Target, a Streptomyces M50 family metallopeptidase: MSDLRRAAEHEAAHAICAHVLGVRVRAVEVRSNGSGRTYYSREAWGAPRQMAPTTAAGDLWEREFSILPYIDEACSDLRDFERNHGLGALWQAERTARQILTRHRADVLRLADRLEREHFVRFT

Starting binder, a nanobody: EVQLVESGGGLVQPGRSLTLSCAASGFTFSNYLMGWYRQAPGKQRELVAAILGRWSMYADSVKGRFTISRDNAKNSIYLQMNSLRPEDTALYYCAAVPPKEDSLYWGQGTQVTVSS

Modelled complex:
Amino acid sequence: MSDLRRAAEHEAAHAICAHVLGVRVRAVEVRSNGSGRTYYSREAWGAPRQMAPTTAAGDLWEREFSILPYIDEACSDLRDFERNHGLGALWQAERTARQILTRHRADVLRLADRLEREHFVRFT
Amino acid sequence: EVQLVESGGGLVQPGRSLTLSCAASGFTFSNYLMGWYRQAPGKQRELVAAILGRWSMYADSVKGRFTISRDNAKNSIYLQMNSLRPEDTALYYCAAVPPKEDSLYWGQGTQVTVSS
């Protein structure tokens, strides 16, 4: 399994979910070691209704949408989610994220294809 | 009614191991977010480990030493705590978010004391 592909899909899910909810994504980065990061505009952190589904989207994609094998450490979003939103909000955030990822699956996969090739994608 | 009952706490020497158990009732267990939190005197409660379906995560301070697991047949989660340190001393709480709810349910807690 490609750690790069897994990271690319994970970060693409964050980015597409943010975009659909009106949160500006500045850039997305992935590395061959399976790490990655989505960079949001500063205003994102004043929009918890949009950011909770966005934060939940990466792990949700890996669990429910990706064809890649599950690994235990694919829960990287849960720490950030707990810190910023509280785990009590996770179910509602995932429900919203699932609706978005279902409708935009192709967009996630296209961005993941691009991330796998380019490792860093900037949006204006 | 959601009920969470922790057990397995106690006094142990540094470097030793302990297993915590949390028995859940009042909801269908599978696909629930569950976890272990701990609170030391004078400190904020912190997440130690969480499990959601097949996914799990750990606080950095316990990664590699603690393992969360679940047994759906017994409606239980466990926390295997190895290489215990005095800083692991705390009241350990089981927590759950049942699928249709947006709040955490808590157990009463089980005390873990690692003697210096």

The site combines target helix residues, including L78, R79, E82 and L87, with a loop around Y70. The binder's L33 and L47 rest against target L87, its Y37 hydrogen-bonds to E82, and its D60 forms a salt bridge with R79. Binder M57 lies against target L78 and R79. Numbering is sequential along each chain, and every swap is in the binder. All structures and binding effects here are computed estimates that experiments would have to confirm.

## Variant 1

Problem: What does R54K, in CDR2, do to the starting design?

Solution: The two tie in silico. R54 lies against target Y70, whereas lysine only grazes D72, and binder W55 loses contact with target A74. These contacts seem to matter little. The start remains the parent sequence, meaning the best design so far.

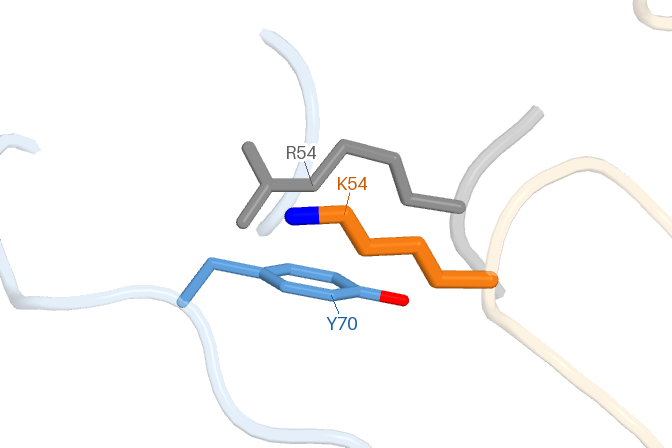
R54K beside target Y70, with the old side chain gray, the new one orange and target residues blue. These views use one predicted model apiece and draw its polar contacts as dashes; the description keeps to bonds found in a majority of the models.

## Variant 2

Problem: How does P99S, in CDR3, fare?

Solution: It underperforms in silico and is dropped. P99 only brushes target W91, yet the serine variant cannot be placed reliably on the target. Proline's rigid ring may help shape the loop.

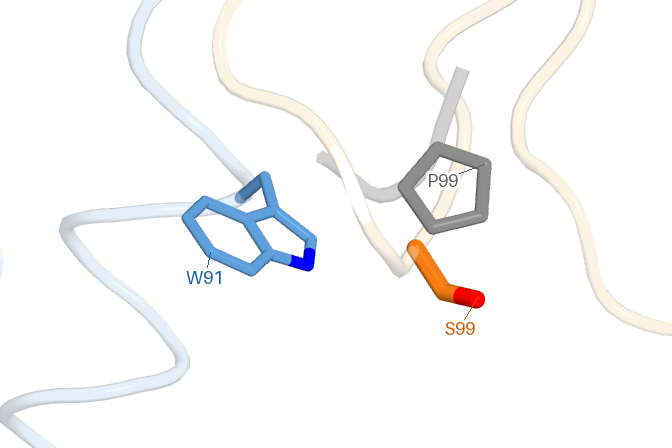
P99S with target W91.

## Variant 3

Problem: What follows from W55G in CDR2?

Solution: This variant far outperforms the parent sequence in silico and replaces it. Tryptophan presses against target R63, Y70, A74 and C75, while glycine merely grazes C75. Elsewhere, binder K100 gains contact with target W91. Glycine may permit a backbone shape that seats the nanobody better, outweighing the lost contacts.

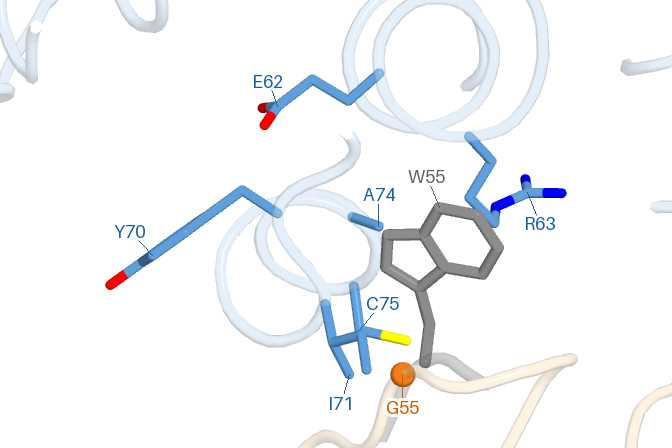
W55G among target R63, Y70, A74 and C75.

## Variant 4

Problem: How do L52E in CDR2 and S103Y in CDR3 fare together?

Solution: They underperform heavily in silico and are discarded. In the parent sequence, L52 meets target R63 and S103 skims G88. The variant has no dependable pose. Losing leucine's nonpolar surface could be costly, but the swaps are not separated here.

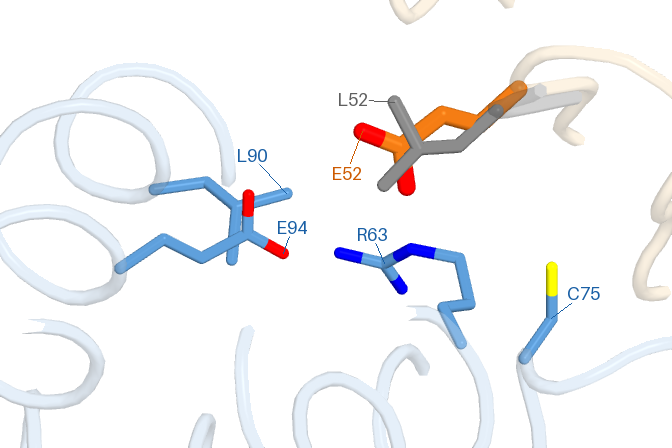
L52E with target R63, C75, L90 and E94.

## Variant 5

Problem: What is the effect of D102L in CDR3?

Solution: In silico it underperforms, so D102 stays. Aspartate hydrogen-bonds to the backbone of target Q92. Leucine rests against that residue but cannot make the bond, which suggests that the polar interaction is worth more.

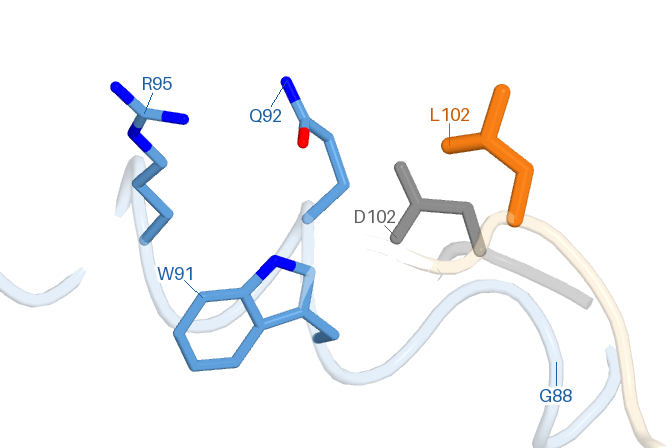
D102L near target G88, W91, Q92 and R95.

## Variant 6

Problem: Does R54G change the ranking?

Solution: The variant matches the parent sequence in silico and is not adopted. R54 by now has no stable target partner, and glycine only brushes target Y70 and D72. Binder L52 loses target R63 without evident cost. The arginine appears dispensable.

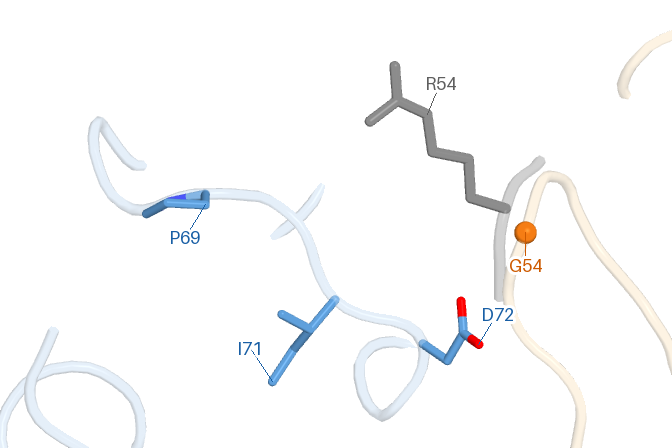
R54G beside target P69, I71 and D72.

## Variant 7

Problem: What happens when CDR3 takes E101M and S103T?

Solution: The pair outperforms in silico, and both swaps carry forward. M101, like the glutamate, only grazes target G88 and W91. T103 turns a light touch on target G88 into a hydrogen bond between backbones.

Target W91 gains packing from binder L33 and V97, plus a backbone hydrogen bond with V97. Binder K100 lets go of W91, and L52 of target R63. A closer fit around G88 and W91 may explain the gain, though neither swap can be credited alone.

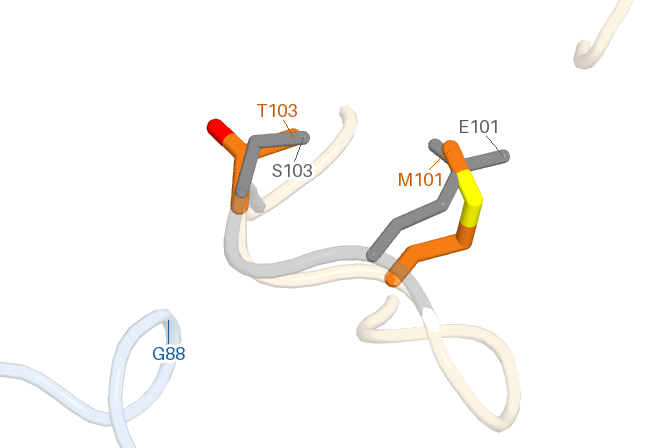
E101M and S103T with target G88.

## Variant 8

Problem: How does Y32S in CDR1 combine with V97I in CDR3?

Solution: Outperforming in silico, this becomes the parent sequence. Neither residue at 32 has a lasting target contact. Isoleucine keeps valine's packing and backbone bond with target W91 but trades G88 for L87. Binder L33 shifts from target L87 to L78, and L52 regains target R63. The larger side chain at 97 may fill this nonpolar patch better, although Y32S could also contribute.

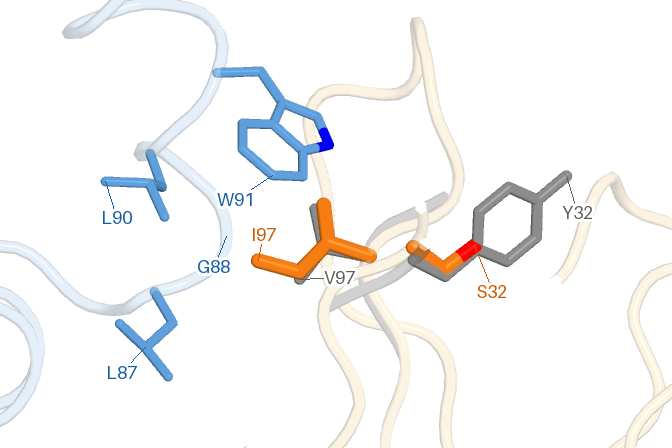
V97I and Y32S with target L87, G88, L90 and W91.

## Variant 9

Problem: What does the isomer swap I97L do?

Solution: Leucine outperforms isoleucine in silico and is kept. It preserves both interactions with target W91 and lies against G88 instead of L87. Since size is unchanged, moving the branch farther from the backbone probably improves the fit.

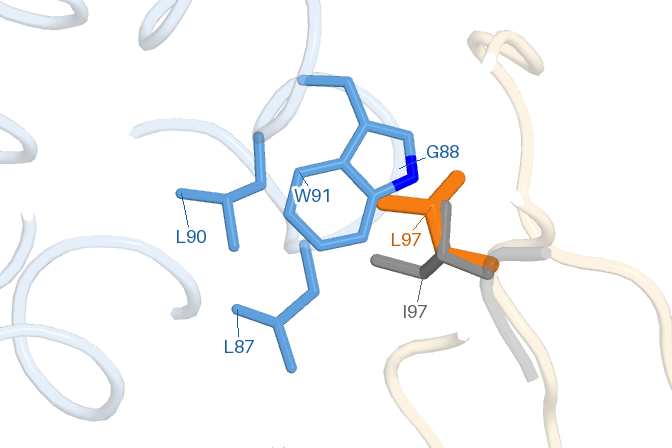
I97L among target L87, G88, L90 and W91.

## Variant 10

Problem: Where does G55I with T103V rank?

Solution: It underperforms the parent sequence in silico and is set aside. G55 skims target E73 and C75, whereas I55 settles against Y70, as does binder R54. Valine at 103, like threonine, hardly meets target G88. A side chain at 55 may again hinder CDR2, but T103V could share the blame.

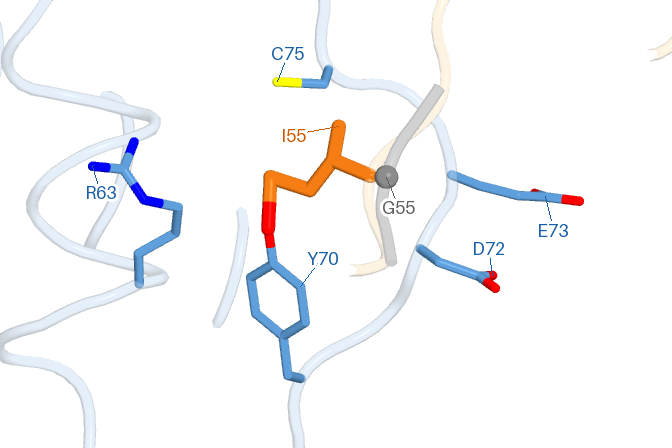
G55I near target R63, Y70, E73 and C75.

## Variant 11

Problem: What comes of G55S and M57F, both in CDR2?

Solution: The variant underperforms by a wide margin in silico, and neither swap is kept. Serine brushes target Y70, I71, D72 and C75, where glycine brushes E73 and C75. Phenylalanine covers target L78 and R79 just as methionine does. These contacts do not explain the drop, though lost flexibility at either position might.

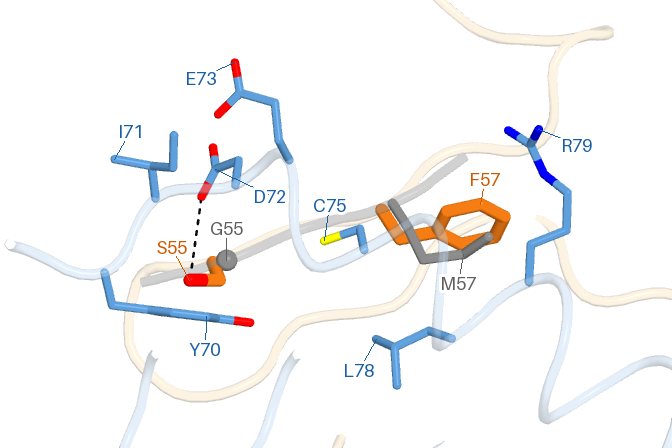
G55S and M57F with target Y70, C75, L78 and R79.

## Variant 12

Problem: How does CDR3 respond to L97N and P98V?

Solution: Together they underperform in silico, leaving the parent sequence unchanged. Asparagine hydrogen-bonds to the backbones of target G88 and W91 but gives up leucine's packing on W91. Valine loses P98's backbone bond to that tryptophan.

Binder L33 and L52 also leave W91, and D102 loses a salt bridge with target R95. New contacts from binder L33, R54 and P99 to target L90, Y70 and W91, respectively, apparently fail to compensate.

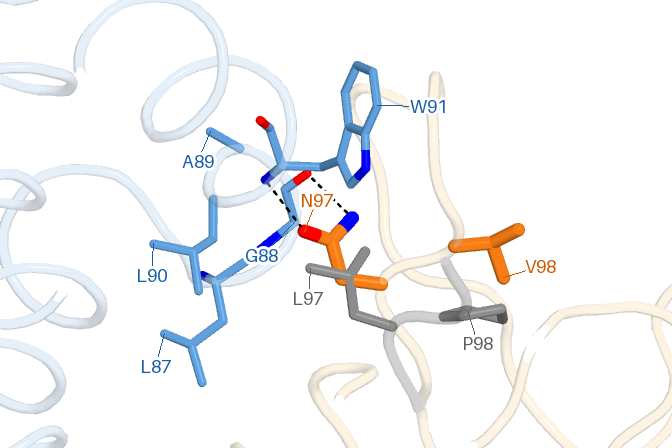
L97N and P98V beside target L87, G88, L90 and W91.

## Variant 13

Problem: What does A50V do in CDR2?

Solution: It underperforms sharply in silico, so alanine stays. Both residues only graze target L78 and L87. Elsewhere, binder L52, D102 and L104 lose their respective contacts with target R63, R95 and G88, while T103 gains a backbone bond to G88. Such scattered changes suggest that valine's extra bulk shifts how the binder sits.

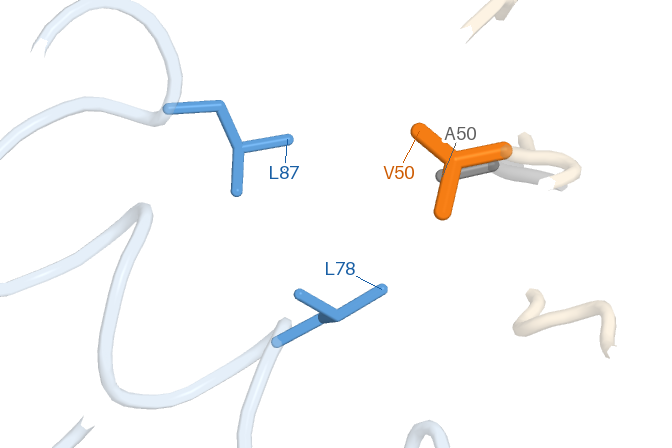
A50V with target L78 and L87.

## Variant 14

Problem: How does G55I fare alongside L97I?

Solution: In silico, the combination greatly underperforms and is dropped. I55 meets target D59 and Y70, replacing glycine's light contacts. I97 trades target G88 for L87, and binder L52 loses target R63. Variant 9 already places isoleucine below leucine at 97, and G55I plausibly adds to that cost.

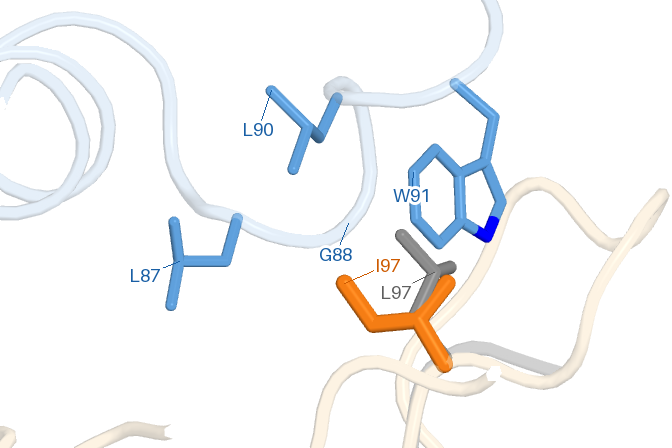
L97I among target L87, G88, L90 and W91.

## Variant 15

Problem: What results from N31Q in CDR1 with L52V in CDR2?

Solution: The parent sequence far outperforms this variant in silico and is retained. Position 31 skims target W91 either way. L52 fits against target R63 and W91, while the shorter valine only brushes C75, L78 and W91. Binder T103 gains a backbone bond to target G88. Lost reach at 52 is the likelier cause, though it is not isolated.

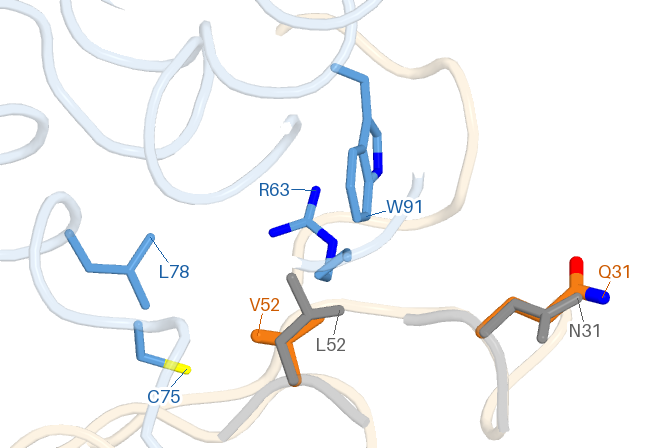
L52V and N31Q with target R63, C75, L78 and W91.

## Variant 16

Problem: How does R54Y pair with L104S in CDR3?

Solution: The pair underperforms severely in silico and is discarded, with no trustworthy pose to inspect. In the parent sequence, R54 scarcely reaches target I71 and E73, while L104 covers L87 and G88. Given the earlier tolerance at 54, suspicion falls on losing the leucine, although tyrosine may play a part.

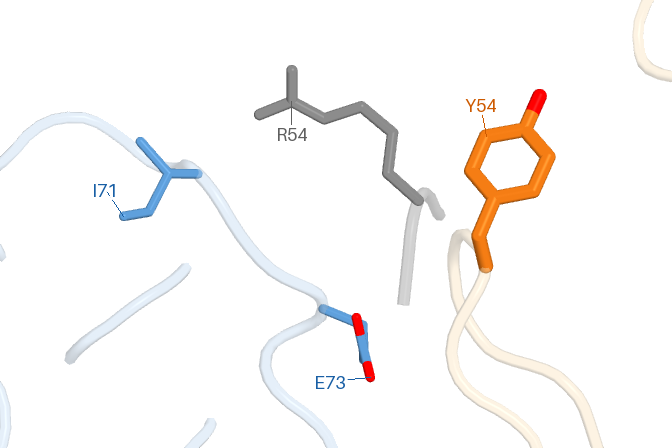
R54Y beside target I71 and E73.

## Variant 17

Problem: What does T103Y do on its own?

Solution: It comes out about level in silico, and threonine stays. Both residues just skim target G88, so this side chain probably has room to vary. That tolerance points toward L52E as the main liability in variant 4, albeit in a different parent sequence.

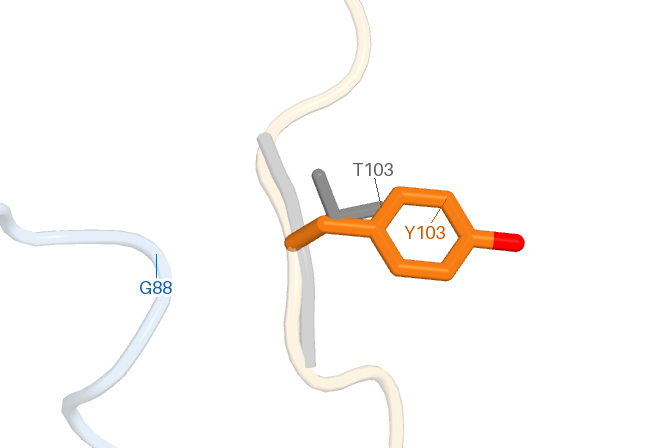
T103Y with target G88.

## What the target wants

The best design is variant 9, which carries Y32S, W55G, V97L, E101M and S103T. It far outperforms the start in silico, with a confidently predicted interface.

Its sequence: EVQLVESGGGLVQPGRSLTLSCAASGFTFSNSLMGWYRQAPGKQRELVAAILGRGSMYADSVKGRFTISRDNAKNSIYLQMNSLRPEDTALYYCAALPPKMDTLYWGQGTQVTVSS

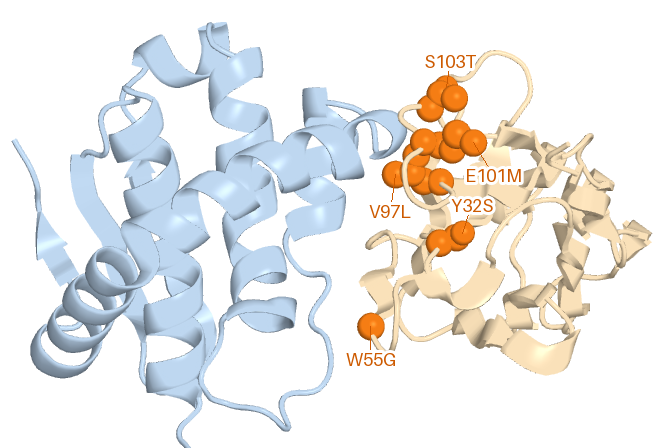
The final complex, with the target pale blue, the binder pale orange and side chains that differ from the start as orange spheres.

The predictions favor nonpolar cover over target L87, G88 and W91, supplied by binder leucines at 33, 47, 52, 97 and 104, with backbone hydrogen bonds from L97 and P98 to W91. Binder M57 extends the packing to target L78 and R79. Polar contacts complete the interface, with binder Y37 bonding to target E82, and D60 and D102 pairing with target R79 and R95. Positions 33, 37, 47 and 60 are never varied, so their roles rest on modelled contacts alone.

The predictions also favor alanine at 50, glycine at 55 and proline at 99, perhaps for the shapes they allow, while 54 and 103 accept some variety. They argue against added bulk at 50 or 55 and a nonpolar replacement for D102. Less certainly, since the evidence comes from paired swaps, they also disfavor shorter or polar replacements for the leucines at 52, 97 and 104.